The target was the DNA polymerase-3 subunit chi from Hyphomicrobiales, with this sequence: MTEVLFYQMTSQPLEKALPALLEKCLERKWKVVVQAAAPERIAALDDALWTYSDDSFLPHAADGDGAEETIWLTTTELNPNGAHVRVLVDGAQPPDLASYARALILFDGHDPEALDATRAQWRTLKSAGHEVTYWRQAEDGRWKREA

The starting design was a helical minibinder of 76 residues: EDVLEKAIAIQKEILEDEFGSEELADEVIGRAVARLMEEFGGLDEEERKERIKEILKSFMDAIREAMREIRARLAA

Predicted complex (target, then binder):
Amino acid sequence: MTEVLFYQMTSQPLEKALPALLEKCLERKWKVVVQAAAPERIAALDDALWTYSDDSFLPHAADGDGAEETIWLTTTELNPNGAHVRVLVDGAQPPDLASYARALILFDGHDPEALDATRAQWRTLKSAGHEVTYWRQAEDGRWKREA
Amino acid sequence: EDVLEKAIAIQKEILEDEFGSEELADEVIGRAVARLMEEFGGLDEEERKERIKEILKSFMDAIREAMREIRARLAA
Repeated sequence: MTEVLFYQMTSQPLEKALPALLEKCLERKWKVVVQAAAPERIAALDDALWTYSDDSFLPHAADGDGAEETIWLTTTELNPNGAHVRVLVDGAQPPDLASYARALILFDGHDPEALDATRAQWRTLKSAGHEVTYWRQAEDGRWKREA
Repeated sequence: EDVLEKAIAIQKEILEDEFGSEELADEVIGRAVARLMEEFGGLDEEERKERIKEILKSFMDAIREAMREIRARLAA
């Protein structure tokens, strides 16, 4: 059983919401894999993580084999750093989640296609036996549980 | 200036957990900083700030290389 958290982004774009979530993961000493659906998106997120703050740092890589990384960005279903947390963005399809403690699914709350796809993922993951919770972004960027 | 010190502190904590040893974490950090000093040690403060993203990327490459070297030694 894996805890699956659906994060509806409303007040911030992914490029702001993702670094904030990753900083919390780093504070908890969690290793993370971030999965996106397209290589161009991985490249954009890699750049965003290098530039999101002038005085903060998130150790990460989008290249290589991922084995030495605290945070690894990929389009694949691989888990080379042994992460127990998987973050899915931009509609990336979850792999088998059985080996993870948590999956964080971030989606654009202003995109009707993203909402529809996310509802389908919710049903699939819940019927697979995972514990699924739903979180909405408040105006100040904080996450509030809705279900 | 400040962000490189933060990156070193963050990496030290990560490496201590990874290796279970403060001594090995310090060795990795020491190797990585030595490489940074070889490549960027001639920069003044203004140049360092202007090129901080490049320095941080090089720091991470140096960390990865030092981790591989130390793991290879431990496996032998």

The site was mostly loop. On the target, it ran from S53 to A61, including F57 and P59, and took in the acidic E68 and E69, along with T70, K29 and the helical residues L26 and W50. The binder met it with helices 1 and 3. Its A7, I10, L56 and M60 lay against the target's F57, its K53 and K57 rested on W50, and R64, R68 and R71 paired with the two glutamates. Every structure and outcome here came from computer prediction, and none was measured.

Each variant was built on the best design so far, the incumbent. The first, M67R, was compared with the starting design, and its predicted binding was better. The binder's M67, in helix 3, had simply leaned on the target's E68. Arginine kept that contact and added a salt bridge and a hydrogen bond to the glutamate's backbone. A long, positive side chain plausibly suited this acidic loop better than a neutral one. Elsewhere, the binder's L56 and M60 reached the target's W50, while helix 1 gave up some contacts. M67R became the incumbent.

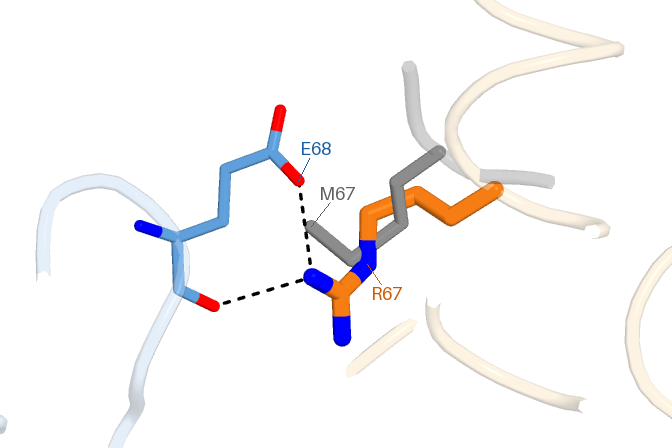
M67R beside the target's E68, with the old side chain in gray, the new one in orange and the target in blue. Throughout, dashed lines are the polar contacts of just the one model drawn; a bond that most other predictions lack is treated as absent in the text.

Carrying A7L, the binder was predicted to be severely impaired relative to the incumbent. Its A7, in helix 1, had sat against the target's F57, and with leucine there the complex could not be modeled reliably. The larger side chain may have lacked room, although there was no trustworthy structure in which to check.

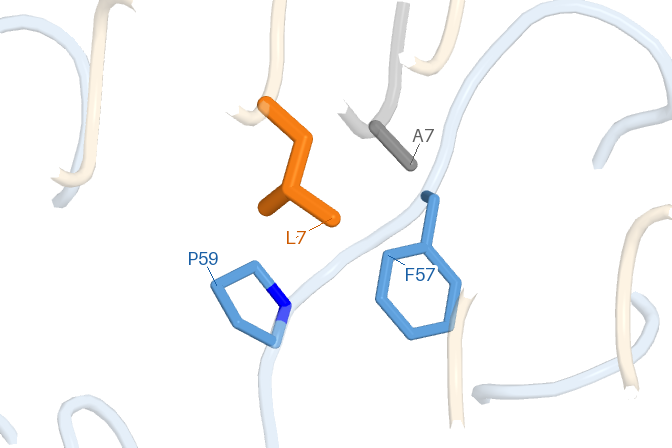
A7L, shown with the target's F57 and P59.

Introduced into the incumbent, the I10S mutation greatly loosened predicted binding. The isoleucine, one turn further along helix 1, had nestled among the target's L26, F57 and P59. Serine only grazed the latter two. Those target side chains are nonpolar, and a short, polar residue presumably left them poorly covered.

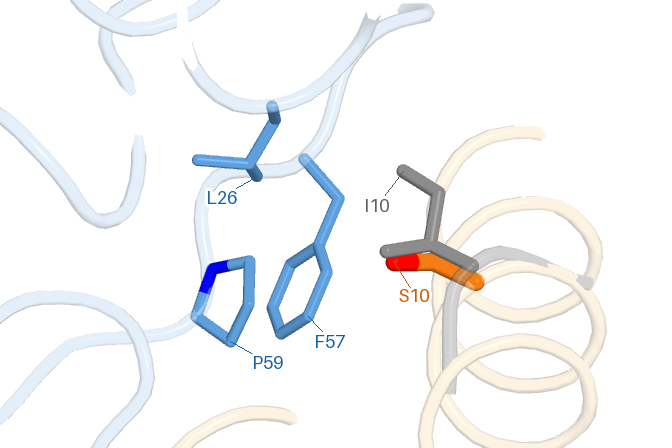
I10S among the target's L26, F57 and P59.

In the L56S variant, modeled recognition of the target was much poorer. The binder's leucine, in helix 3, had rested on the target's W50 and F57. Serine still touched both, though the binder's R67 stopped packing against the target's E68. Contacts alone hardly explained so large a drop, but serine offers aromatic rings much less nonpolar surface, and it also favors a helix less than leucine does.

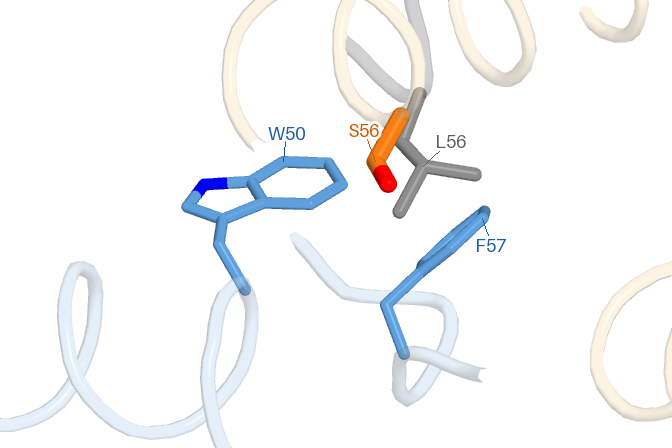
L56S next to the target's W50 and F57.

The modeled complex suggested that A7M+R67K weakened binding relative to the incumbent. Methionine touched the target's P59 as well as F57, but the binder shifted. Its I10 left both residues for the target's K29, and its D17 lost a salt bridge to that lysine, although Q11 gained a hydrogen bond to the target's T70. Meanwhile, lysine at binder position 67 kept the salt bridge to E68 without the backbone hydrogen bond. Either mutation could have been responsible, and the incumbent stayed.

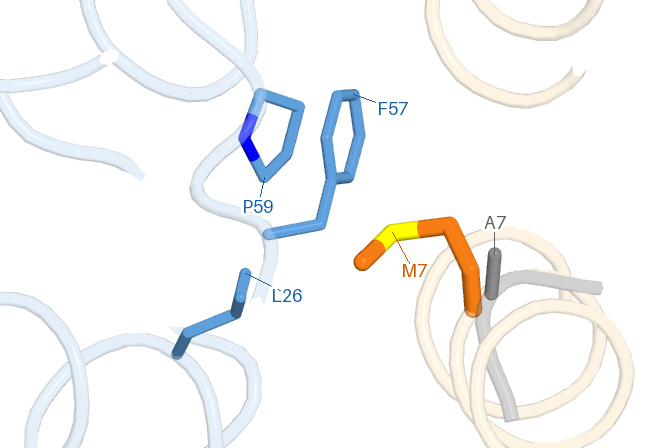
A7M with the target's L26, F57 and P59, the old binder laid onto the new pose.

The R64L variant was set against the incumbent, and its predicted binding was far worse. From helix 3, the binder's R64 had formed a salt bridge with the target's E69 and a hydrogen bond to the backbone of H60. Leucine can make neither, and it settled against E68 instead. The binder's R68 picked up a salt bridge to that same glutamate, which apparently could not make up the loss.

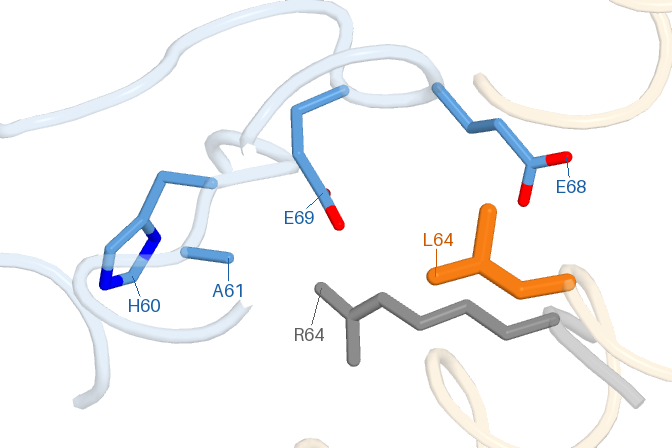
R64L near the target's H60, A61, E68 and E69.

With K6R, the binder was essentially unchanged in predicted binding. In the incumbent, this helix 1 lysine only brushed the target's D55, S56 and F57, whereas arginine lay against S56. The swap preserved the charge, and the added contact seemed to count for little. The mutation was not kept.

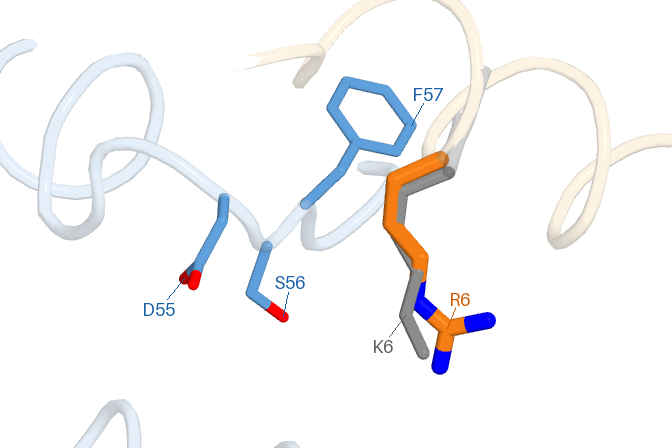
K6R alongside the target's D55, S56 and F57.

Built into the incumbent, E39R+I52K left predicted binding about where it was. Binder position 39, in helix 2, had no lasting contact with the target as either residue. Position 52, in helix 3, had none as isoleucine, but lysine formed a salt bridge with the target's D54 and a hydrogen bond to the backbone of S53. Attractive as those bonds looked, the pair brought no net gain and was set aside.

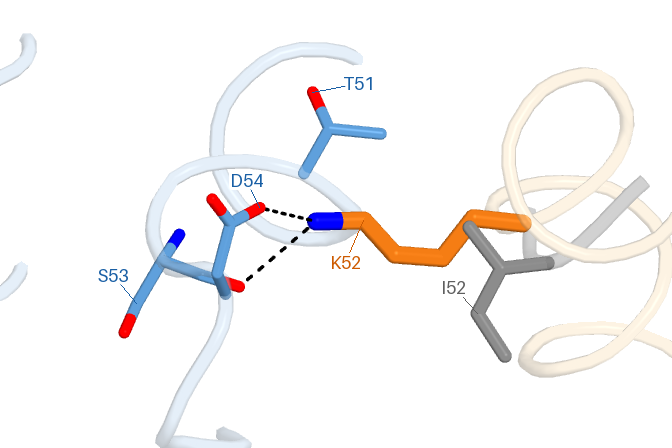
I52K with the target's T51, S53 and D54.

In the I10Y variant, computed recognition of the target was far poorer. Where the binder's isoleucine had fitted among the target's L26, F57 and P59, tyrosine gave no dependable docked structure. Taken with the serine result, this suggested a need for a medium-sized nonpolar residue, with serine too small and polar, and tyrosine probably too bulky.

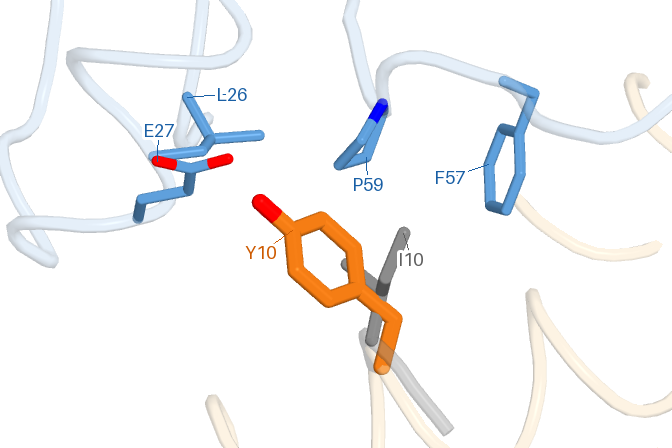
I10Y, shown with the target's L26, E27, F57 and P59.

According to the modeled complex, R64Y loosened binding sharply. Tyrosine merely skimmed the target's E68 and E69, and the arginine's bonds to E69 and the H60 backbone were gone. Tyrosine can donate a hydrogen bond, but it has neither the positive charge nor the flexible reach that this spot appeared to require.

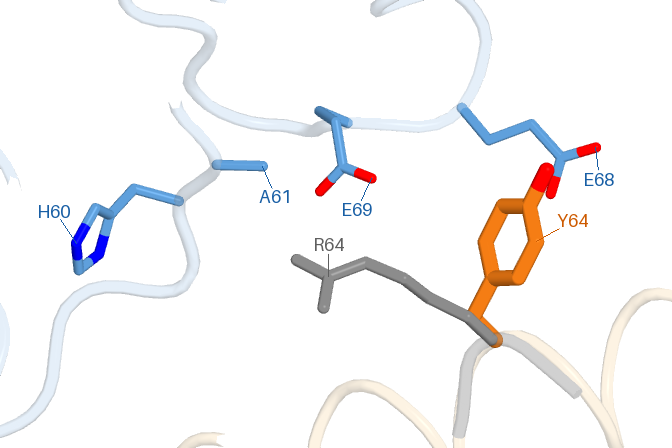
R64Y near the target's H60, A61, E68 and E69.

When the Q11T+E18Q variant was weighed against the incumbent, its predicted binding came out better. Both mutations lay in helix 1. Q11 had been in faint contact with the target's F57 and P59, and threonine was in faint contact with F57 alone. The binder's E18 had held no stable contact, while glutamine hydrogen-bonded to the backbone of the target's E68. Removing a negative charge near that acidic loop may also have helped, but neither mutation was tested alone, so the credit belonged to the pair. Both joined M67R in the new incumbent.

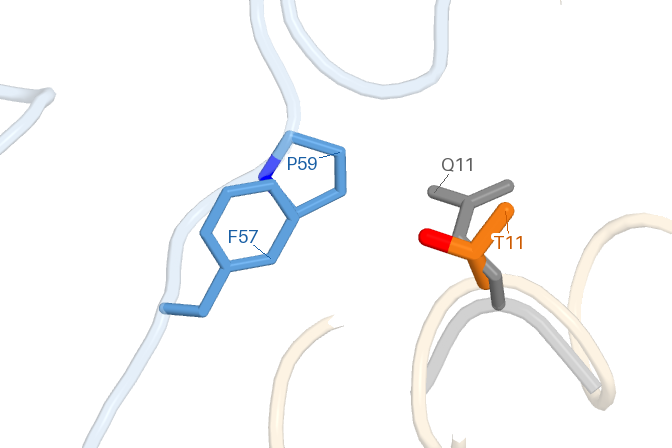
Q11T beside the target's F57 and P59.

Carrying I14N+K53R, the binder was predicted to bind less well than this incumbent. In helix 1, I14 had lain on the target's P59, and asparagine traded that for a hydrogen bond to T70. In helix 3, K53 had rested on the target's W50, while arginine touched D54 and hydrogen-bonded to the backbone at W50, S53, D54 and S56. The binder's E13 also gained a salt bridge to the target's K29, but I10 slipped off P59. Lost nonpolar cover over the proline may have outweighed the new polar bonds, though the two mutations could not be separated.

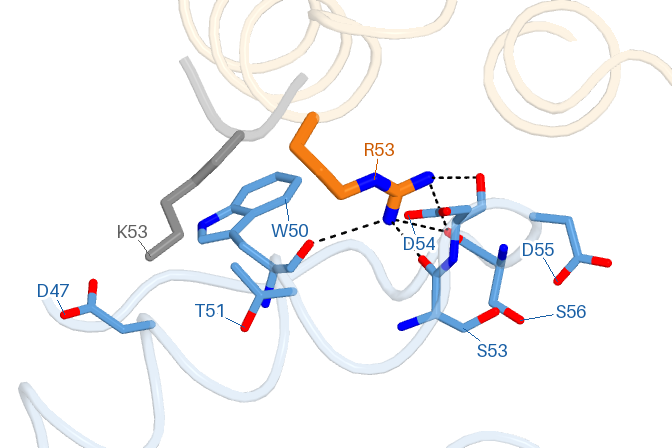
K53R with the target's D47, W50 and T51 and the stretch from S53 to S56.

Placed in the incumbent on its own, the E39R mutation tightened predicted binding. Again, this helix 2 position made no sustained contact with the target before or after. What changed was the binder's K53, which now touched the target's D54 and hydrogen-bonded to the backbone of S56. A more positive binder might suit this acidic site, but no direct contact explained the gain. The earlier, neutral result with E39R had included I52K and lacked Q11T+E18Q, so it was a different comparison. E39R was carried forward.

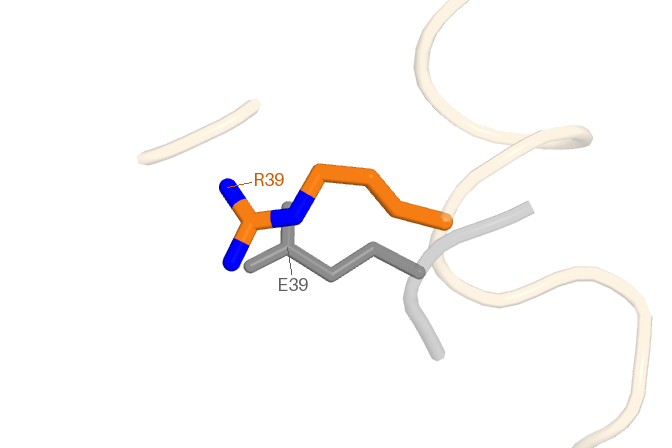
E39R, with no target residue close enough to be drawn.

In the L56I variant, predicted recognition of the target was poorer. The binder's leucine had been touching the target's F57. Isoleucine touched W50 as well, but the binder's I10 lost its hold on the target's P59. Since the two isomers are similarly nonpolar, shape was the likely issue: isoleucine branches closer to the backbone and may have seated the helices differently. The penalty was milder than with serine, and leucine stayed.

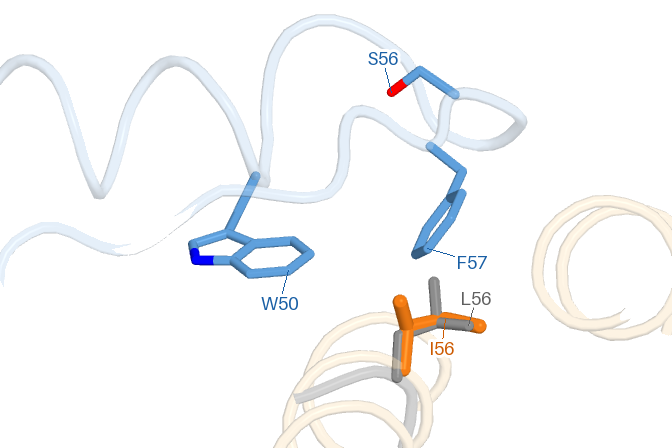
L56I next to the target's W50, S56 and F57.

The modeling suggested that A7E greatly weakened binding compared with the incumbent. The binder's alanine had sat against the target's F57, and glutamate yielded no credible placement on the target. It would have brought both bulk and charge to a nonpolar surface. Every variant with a larger residue here had either lost its pose or shifted it, which pointed to limited space.

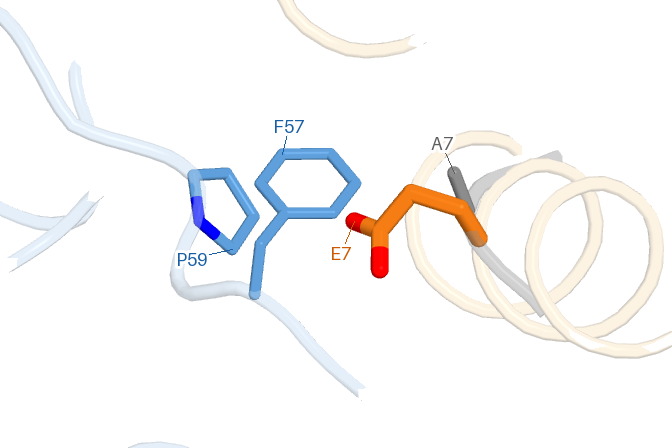
A7E, shown with the target's F57 and P59.

The K57F variant was assessed against the incumbent, and its predicted binding was much worse. The binder's K57, in helix 3, had lain on the target's W50, and phenylalanine did so too, so the contacts left the drop unexplained. Lysine can lay its flexible chain along a tryptophan and offer its charge to the ring, and a rigid, neutral substitute may have been unable to match that.

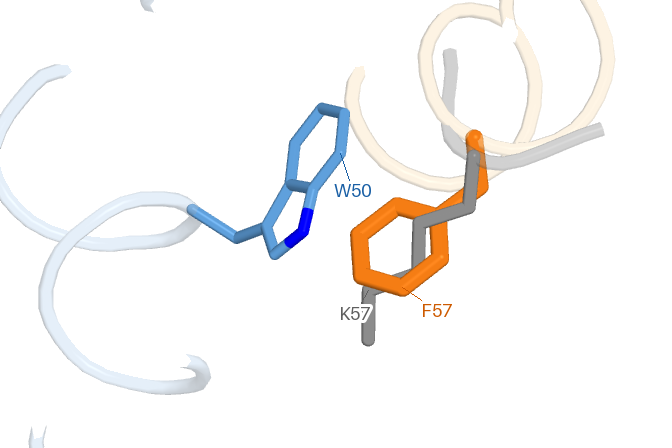
K57F against the target's W50.

With R64H, the binder was heavily impaired in predicted binding. Histidine scarcely reached the target's E69, and both the salt bridge and the hydrogen bond to the H60 backbone disappeared. A new contact between the binder's M60 and the target's W50 did not rescue it. Shorter than arginine and mostly uncharged, histidine probably shared the shortcoming of leucine and tyrosine, in that it could not tie E69 and the backbone together.

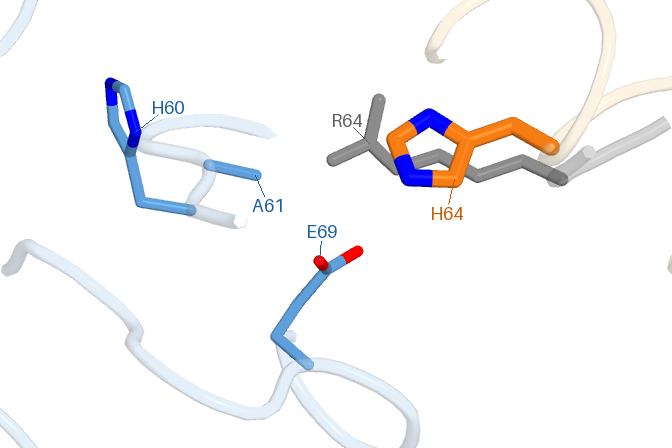
R64H near the target's H60, A61 and E69.

The best design overall therefore carried Q11T+E18Q+E39R+M67R. It had a confidently modeled interface and was predicted to bind far better than the starting design.

Its sequence was: EDVLEKAIAITKEILEDQFGSEELADEVIGRAVARLMERFGGLDEEERKERIKEILKSFMDAIREARREIRARLAA

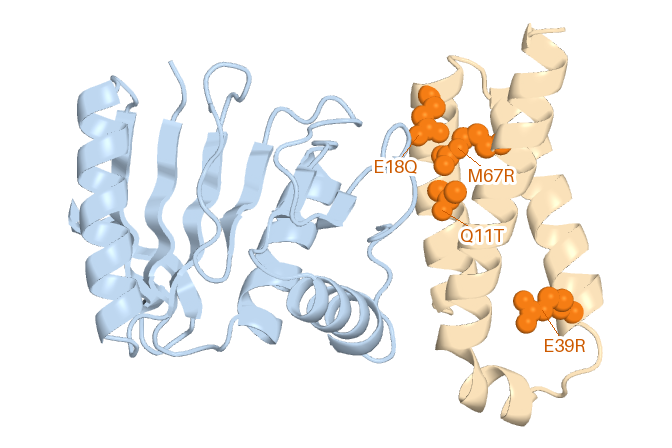
The whole final complex, with the target in pale blue, the binder in pale orange and the side chains that differ from the start as orange spheres.

So what did this target want from a binder? The predictions favored, first, a closely fitted nonpolar patch over the target's F57 and P59. That meant a small alanine at binder position 7, isoleucine at 10 and leucine at 56, with the unvaried M60 alongside. Next to the target's W50, they preferred lysine to phenylalanine at binder position 57, while the binder's K53 reached the neighboring loop backbone.

Second, they favored long, positive side chains facing the target's E68 and E69. The binder's R64 outperformed every replacement tried, and arginine improved on methionine at 67, each combining a salt bridge with a backbone hydrogen bond. The binder's R71 also paired with E68. Threonine at 11 with glutamine at 18 helped as a pair, and arginine at 39 helped without a contact of its own.

The changes to avoid were added bulk or charge at binder position 7, a much smaller or larger residue at 10, serine or even isoleucine at 56, and the loss of arginine at 64. Extra polar bonds did not guarantee a better prediction, and the variants that pulled the binder's I10 off the target's P59 all fared worse.